# Substitutions in a minibinder against a bacterial thioesterase superfamily protein

The target was a bacterial thioesterase superfamily protein.

Target sequence: MNPLESLHVGLQGKESVVVRDELTVRHHLPTMPAVYGTPMMIYLMEVAAANAIHPLLPAGWVSVGAEVNIKHLAATPIGRTVTATAFVVGIEGRLVRFNVKAHDGVRVIGEGTHVRGVIDLQKFEERLAKE

Starting minibinder sequence: MLPGPNYPGYTLEFETSWPGPDRAVVTVRASDEDGREVAEVSATASSPRDARREKRRALARVLAAVAEDARRR

Predicted starting complex, target first:
């Protein structure tokens, strides 16, 4: 069985969130400004990438992040909606490569590349349990 | 096996938006090679697992519309 049979270059996924206080750097580091955290932007981009492919994977198959190469280009205050978009640009073996971008309604706030590995969840968990 | 989305000249977009922590809107869209929207199906979901299920359901409907559009070409 080829778990990537239904995947192709050009697939797109999106995820959106409204920036709340708990998504800001200040929530975790109170002396910092109330702006959207870089790790939260990266997480949103990973979820956007997962959105692009997970509906097309067989039952029991998922993807996990393998590479993150992303720049955070601009600050975003509380109240804006951030949308991350991921585009499949390459498929090789069980690896899927994405271009990713995030926009806060005012400007592009992040961009880069991301790689996800497609895995059989049960086999992955069994292997971890034996370590 | 899921029906493949391999319709030459079409592409798919999968979106989830979270207006609240337990409220999601999931959307599946198909467009042709000229960027014209062929289909858009939306549904609500209350969890990430529910959202994955609802995206798969919406995908099936979108693929049916793509097949109809392709037949008319």
């Amino acid at each position: 069985m080829n778990p990537l049979e239904s995947l192709h270059v050009g697939l797109q996924g999106k995820e959106s969130v409204v920036v709340r206080d708990e998504l800001t750097v200040r929530h975790h580091l109170p002396t910092m400004p109330a702006v959207y955290g870089t790790p939260m932007m990266i997480y949103l981009m990973e979820v956007a990438a997962a959105n692009a492919i997970h509906p097309l994977l067989p039952a029991g198959w998922v993807s996990v992040g393998a590479e993150v190469n992303i720049k955070h280009l601009a600050a975003t205050p509380i109240g804006r909606t951030v949308t991350a978009t991921a585009f499949v640009v390459g498929i090789e073996g069980r690896l899927v490569r994405f271009n990713v971008k995030a926009h806060d309604g005012v400007r592009v706030i992040g961009e880069g590349t991301h790689v996800r590995g497609v895995i059989d969840l049960q086999k992955f968990e069994e292997r971890l349990a034996k370590e | 096996m899921l029906p493949g989305p391999n319709y030459p000249g079409y592409t798919l977009e999968f979106e989830t938006s979270w207006p609240g922590p337990d409220r999601a809107v999931v959307t599946v869209r198909a467009s042709d090679e000229d960027g014209r929207e062929v289909a858009e199906v939306s549904a609500t979901a209350s969890s990430p697992r529910d959202a994955r299920r609802e995206k798969r359901r919406a995908l099936a409907r979108v693929l049916a519309a793509v097949a109809e559009d392709a037949r008319r070409r």

All structures and binding effects here were predicted by computer rather than measured.

## Trial 1: E13Y+T16H

Both positions lay on the binder's first strand. E13 hydrogen-bonded to target Q12 and formed a salt bridge with K14, while T16 paired its backbone with target K14 and S16 and rested against E15. Think of E13Y+T16H as a predicted downgrade to binding, which left the starting design as the running best.

The variant could not be placed reliably on the target. Losing the salt bridge or crowding the paired strands might have been responsible, but the substitutions were not separated.

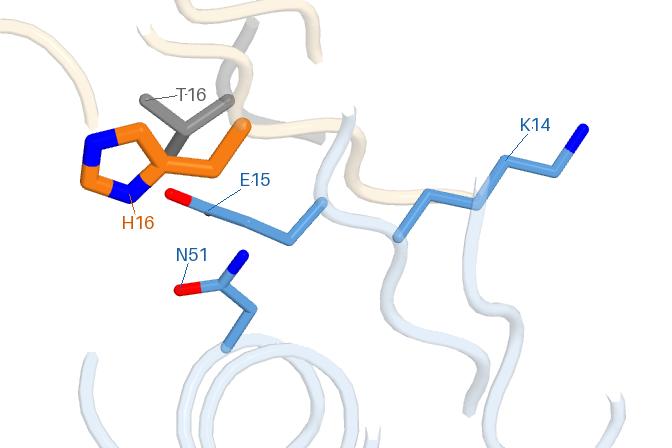
T16H overlaid on the earlier design's pose, with the old side chain gray, the new one orange, and target K14, E15 and N51 blue. The close-ups each come from a single predicted structure, whose polar contacts are dashed; the discussion ignores those that don't recur across predictions.

## Trial 2: G20E+V25I

Binder G20, in a loop, and V25, on the second strand, had no consistent contact with the target. When it came to G20E+V25I, predicted binding got better, and the pair was carried forward.

Neither new residue made a lasting contact, so the contacts did not explain the gain. Replacing glycine may have stiffened the loop, though either substitution could have mattered.

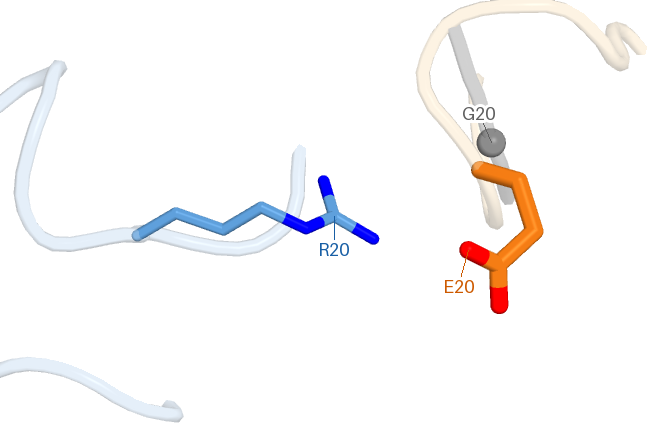
G20E with target R20.

## Trial 3: R52E

R52 sat on the binder's helix without a regular target partner. Relative to the running best, R52E was predicted to be beneficial for binding, and it was kept.

E52 found no partner either. Elsewhere, binder P5 gained packing against target S6, and binder R56 traded a hydrogen bond to the backbone of target L57 for one to P55. The charge reversal may have acted indirectly, by adjusting how the helix sat.

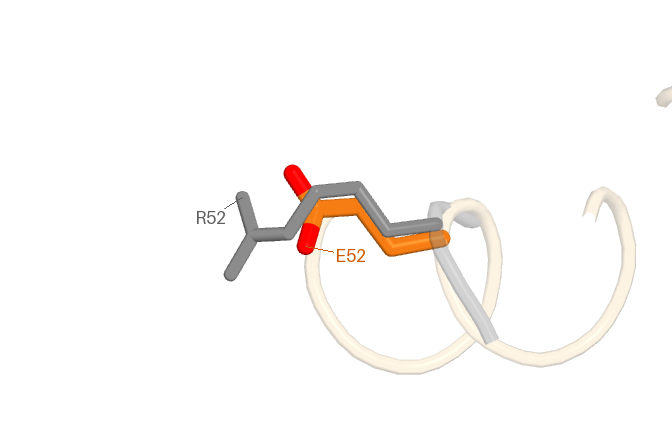
R52E, with no target residue near enough to show.

## Trial 4: P5M+P21W

Both binder prolines were in loops, P5 against target E5 and S6, and P21 against target R20. P5M+P21W was computed to be unfavorable for binding and was dropped.

M5 only grazed target S6, and W21 hardly reached target R20. New hydrogen bonds from binder G4 to target S6 and binder E52 to target H54 did not compensate. Proline's rigidity perhaps held one or both loops in place better than a larger side chain could.

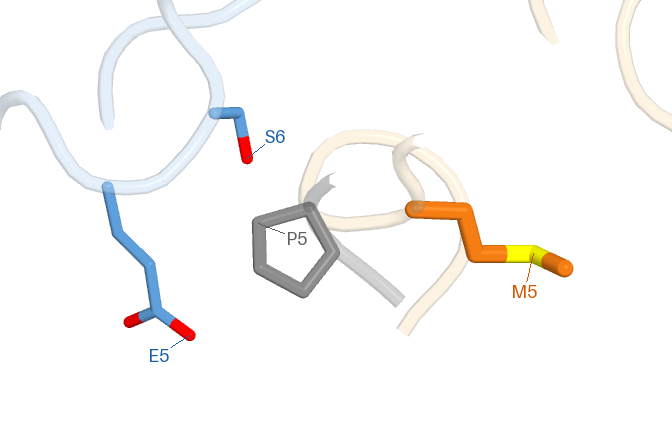
P5M with target E5 and S6.

## Trial 5: F14V+R56V

Binder F14, on the first strand, paired its backbone with target Q12 and K14 and nestled among N51, A52, P55 and L56. On the binder's helix, R56 hydrogen-bonded to the backbone of target H54 and P55. Versus the running best, F14V+R56V was predicted to bind far worse and was discarded.

No dependable binding arrangement emerged. Valine has neither the ring's reach nor arginine's side-chain hydrogen-bond donors, so either loss could have hurt.

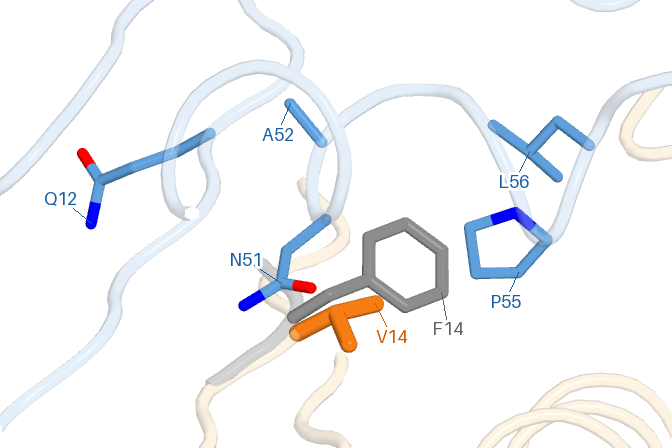
F14V with target Q12, N51, A52, P55 and L56.

## Trial 6: L12S+F14H

Binder L12 paired its backbone with target Q12 and leaned on L11 and L56. On the same face of the strand, F14 covered target N51, A52, P55 and L56. Think of L12S+F14H as a large downgrade to modelled binding, so the running best stood.

The variant's position on the target was uncertain. Both substitutions put more polar groups against a mostly hydrophobic patch, where they would probably shed water with little in return.

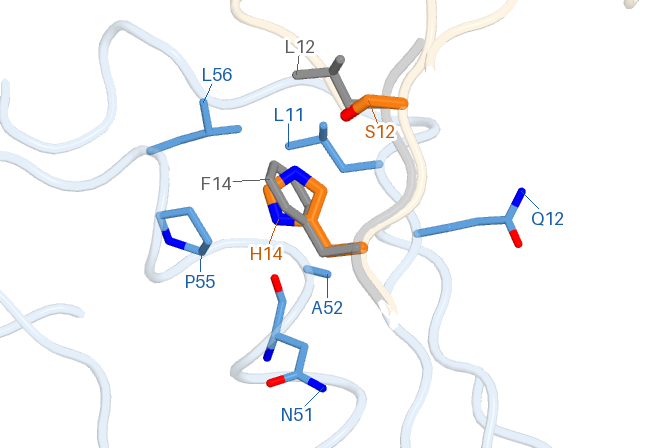
L12S and F14H overlaid on the earlier pose, with target L11, Q12, N51, A52, P55 and L56.

## Trial 7: I25V+R49E

Neither I25 on the binder's second strand nor R49 on its helix engaged the target consistently. With I25V+R49E, predicted binding stayed about where it was, and the running best retained I25 and R49.

The replacements made no stable contacts either. Reverting position 25 at no apparent cost hinted that G20E had mattered more in trial 2, although R49E could have masked a loss.

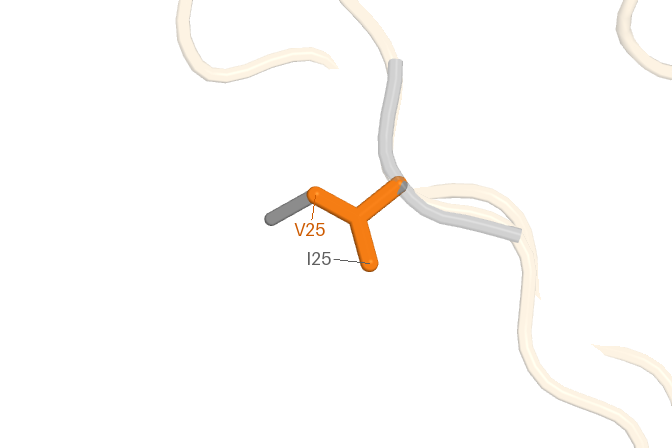
I25V, with no target residue in range.

## Trial 8: L12D+R56T

Binder L12 lay against target L11 and L56, while binder R56 reached the backbone of target H54 and P55. Relative to the running best, L12D+R56T was expected to be highly detrimental to binding and was rejected.

There was no trustworthy complex to inspect. Burying aspartate's charge between leucines was a plausible cause, as was threonine being too short to replace arginine's hydrogen bonds.

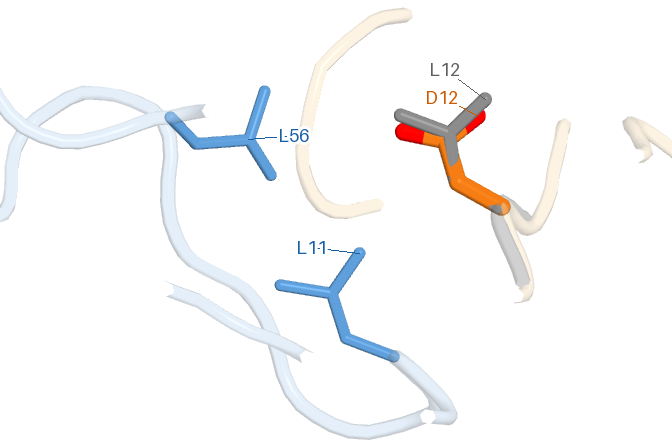
L12D overlaid on the earlier pose, with target L11 and L56.

## Trial 9: E13R

Binder E13 lay against target Q12 and K14, forming a salt bridge with the lysine. E13R was unfavorable for predicted binding and was not kept.

R13 still touched target Q12 but lost K14. The likely reason was that an attractive charge pair had become two neighboring positive charges.

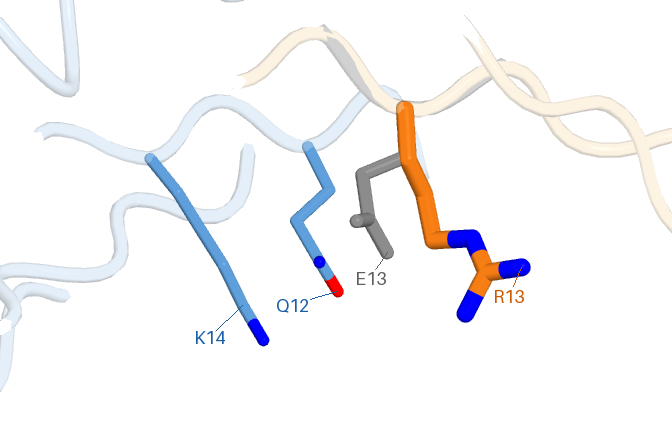
E13R with target Q12 and K14.

## Trial 10: T44P

T44, on the binder's third strand, had no persistent target contact. Versus the running best, T44P was modelled to bind better and was carried forward.

P44 also stayed out of the interface, and binder P5 lost its packing against target S6. Proline often disrupts strands, and the contacts offered no explanation for its benefit here.

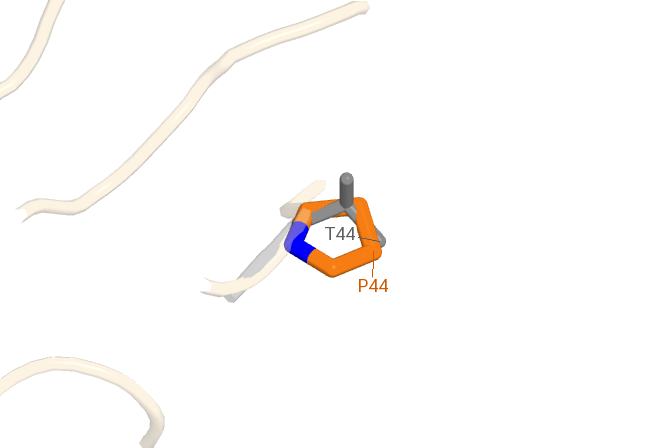
T44P, with no target residue close enough to draw.

## Trial 11: T16N

Binder T16 made backbone hydrogen bonds with target K14 and S16 and touched E15. Think of T16N as roughly neutral for predicted binding, with T16 staying in the running best.

N16 preserved those contacts and added a hydrogen bond to target E15. That bond perhaps only replaced bonds to water, leaving backbone pairing as the position's main contribution.

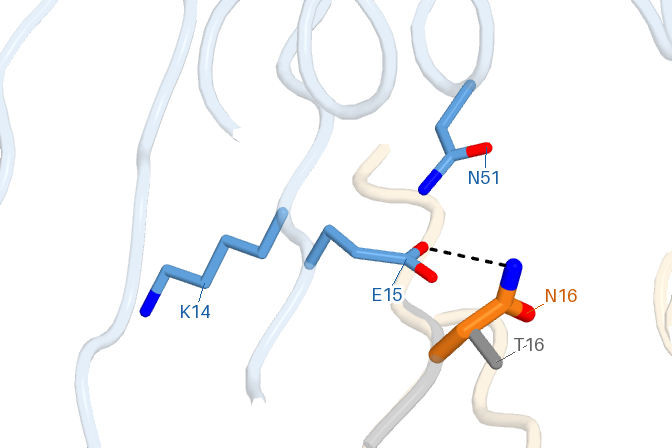
T16N with target K14, E15 and N51.

## Trial 12: F14V

This time binder F14, whose ring met target N51, A52, P55 and L56, was changed alone. When it came to F14V, computed binding got far worse, and phenylalanine stayed.

V14 kept the backbone pairing but packed only against target N51. Binder L12 also lost target L56, and binder T11 lost its hydrogen bond to target G10, though binder T16 gained one to target E15. Strand pairing apparently could not make up for leaving the hydrophobic patch uncovered.

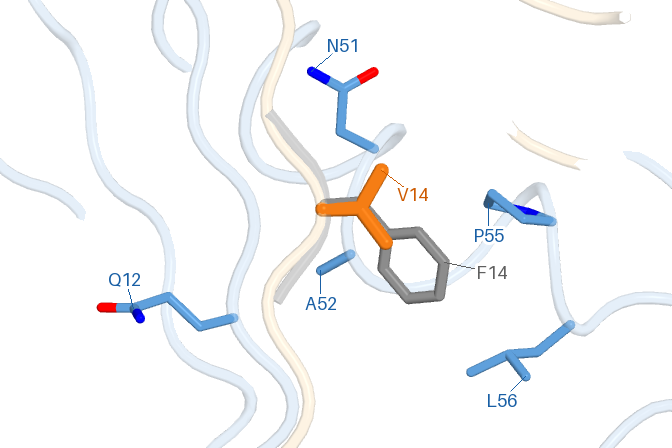
F14V with target Q12, N51, A52, P55 and L56.

## Trial 13: W18Y+K55H

On the binder's first strand, W18 both packed against and hydrogen-bonded to target E15, and paired its backbone with S16. Binder K55, on the helix, hydrogen-bonded to target N51. Relative to the running best, W18Y+K55H was predicted to be strongly detrimental to binding and was dropped.

Y18 merely brushed target E15 and S16, and H55 rested on target P55 without the N51 bond. Binder T11 lost its bond to target G10, binder L12 lost target L56, and binder R29 approached the like-charged target K14. The strand seemed to loosen at both ends, though neither substitution could be blamed alone.

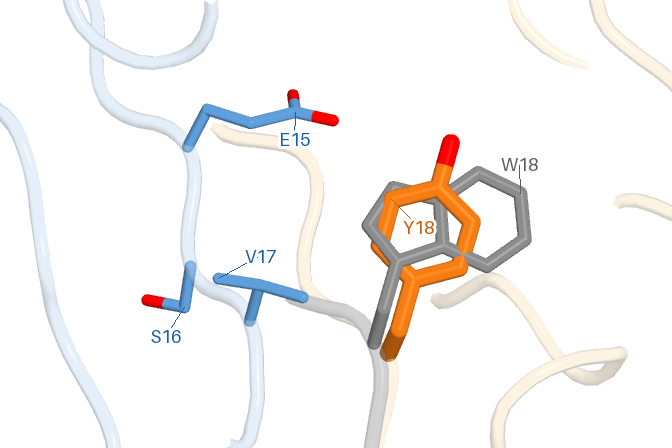
W18Y with target E15, S16 and V17.

## Trial 14: E13D

In the running best, binder E13 hydrogen-bonded to target Q12 and lay against both Q12 and K14. E13D was about neutral for modelled binding, so E13 remained.

D13 touched target Q12 and formed a salt bridge with K14, which binder R29 again approached. Set beside E13R, this suggested that charge mattered more than side-chain length here.

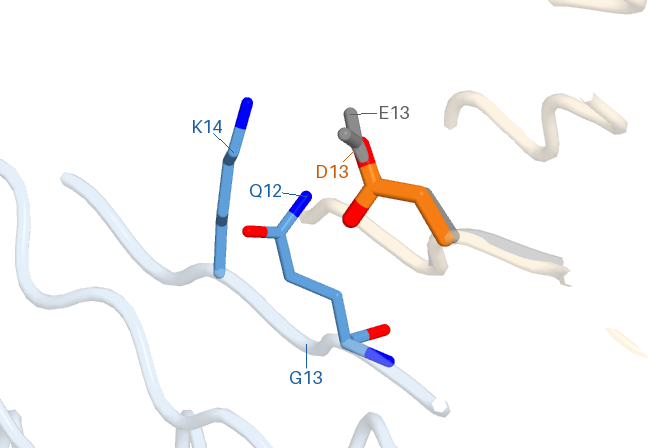
E13D with target Q12, G13 and K14.

## Trial 15: P3K+L59F

Binder P3, in a loop, only skimmed target H8, while L59 on the binder's helix pressed against target P55 and L56. Versus the running best, P3K+L59F was expected to bind far worse and was set aside.

K3 had no lasting contact, and F59 retained only target L56. Binder L12 lost target L56, and binder R56 lost its bond to the target P55 backbone. The bulkier ring may have disturbed a snug cluster, but P3K could also have contributed.

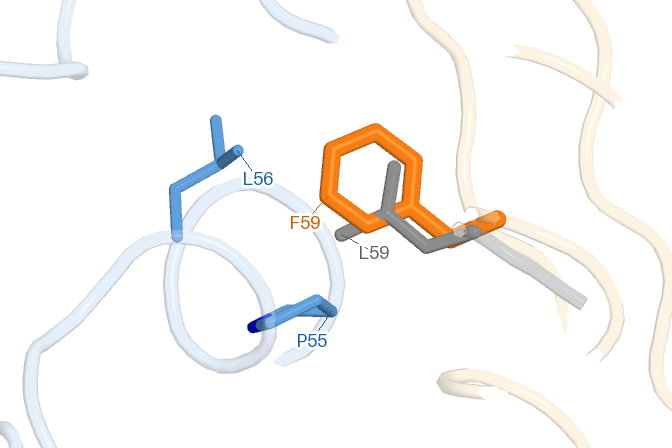
L59F with target P55 and L56.

## Trial 16: F14Y+S17D

Binder F14 occupied the patch of target N51, A52, P55 and L56, while S17, further along the binder's strand, lightly touched target S16. Think of F14Y+S17D as a major downgrade to predicted binding, with neither substitution kept.

The prediction gave no reliable placement. Tyrosine's hydroxyl may not have fitted the patch, or aspartate, a poor strand former, may have weakened the pairing.

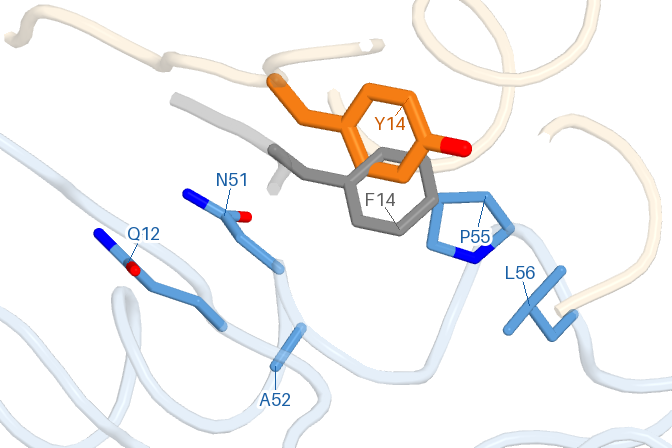
F14Y with target Q12, N51, A52, P55 and L56.

## Trial 17: D50E+A60P

D50 and A60 sat on the binder's helix, neither in regular contact with the target. With D50E+A60P, predicted binding got better, and this became the running best.

Neither new residue engaged the target. Binder S17 gained a hydrogen bond to target S16, while target P55 lost its hydrogen bond from binder R56 and its packing with binder L59. Proline might have bent the helix, but the contacts did not clearly explain the gain, and neither substitution was tested alone.

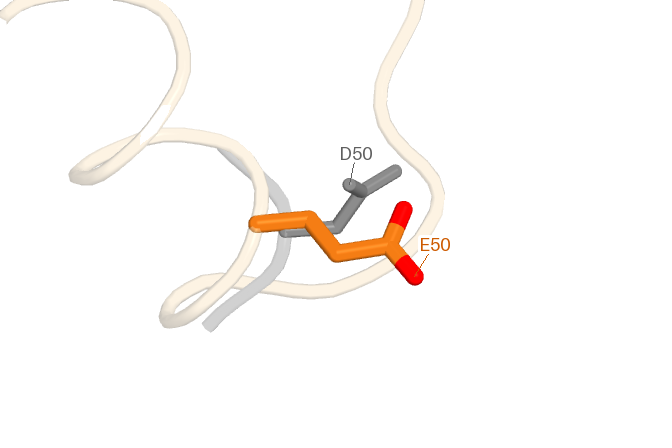
D50E, with no target residue nearby to show.

## The final design and what the predictions favored

The overall best carried G20E+V25I+T44P+D50E+R52E+A60P. It was predicted to bind far better than the start, with a confidently modelled interface.

Final sequence: MLPGPNYPGYTLEFETSWPEPDRAIVTVRASDEDGREVAEVSAPASSPREAEREKRRALPRVLAAVAEDARRR

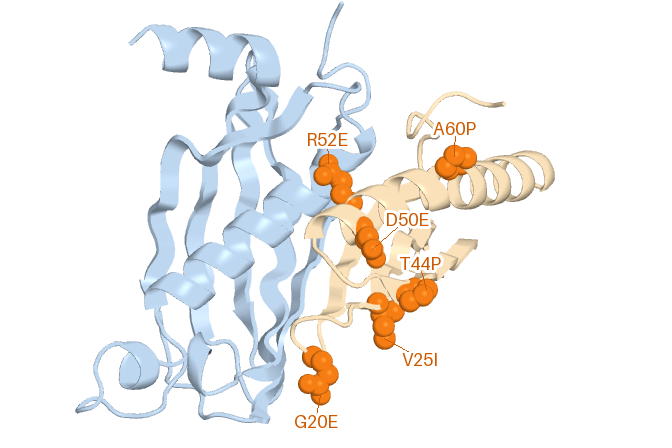
The final complex, with the target pale blue, the binder pale orange, and side chains that differ from the start as orange spheres.

Every retained substitution lay outside the consistent contacts when introduced, although binder E20 formed a salt bridge with target R20 in the final complex. The predictions thus favored adjusting the surroundings while preserving the core, a binder strand paired through positions 12, 14, 16 and 18 with the backbone of target Q12, K14 and S16.

The clearest side-chain preferences were phenylalanine at binder position 14, covering target N51, A52, P55 and L56, and an acidic residue at 13, beside target K14. Position 16 accepted threonine or asparagine. Evidence from paired substitutions, and so less certain, supported leucines at binder positions 12 and 59 for hydrophobic packing, tryptophan at 18 against target E15, and loop prolines at 5 and 21. It also supported long hydrogen-bond donors at 55 and 56, reaching target N51 and the backbone around H54.

The predictions argued against shrinking binder F14 or putting a positive charge at 13 and, more tentatively, against polar groups at 12 or 14 and extra bulk at 59.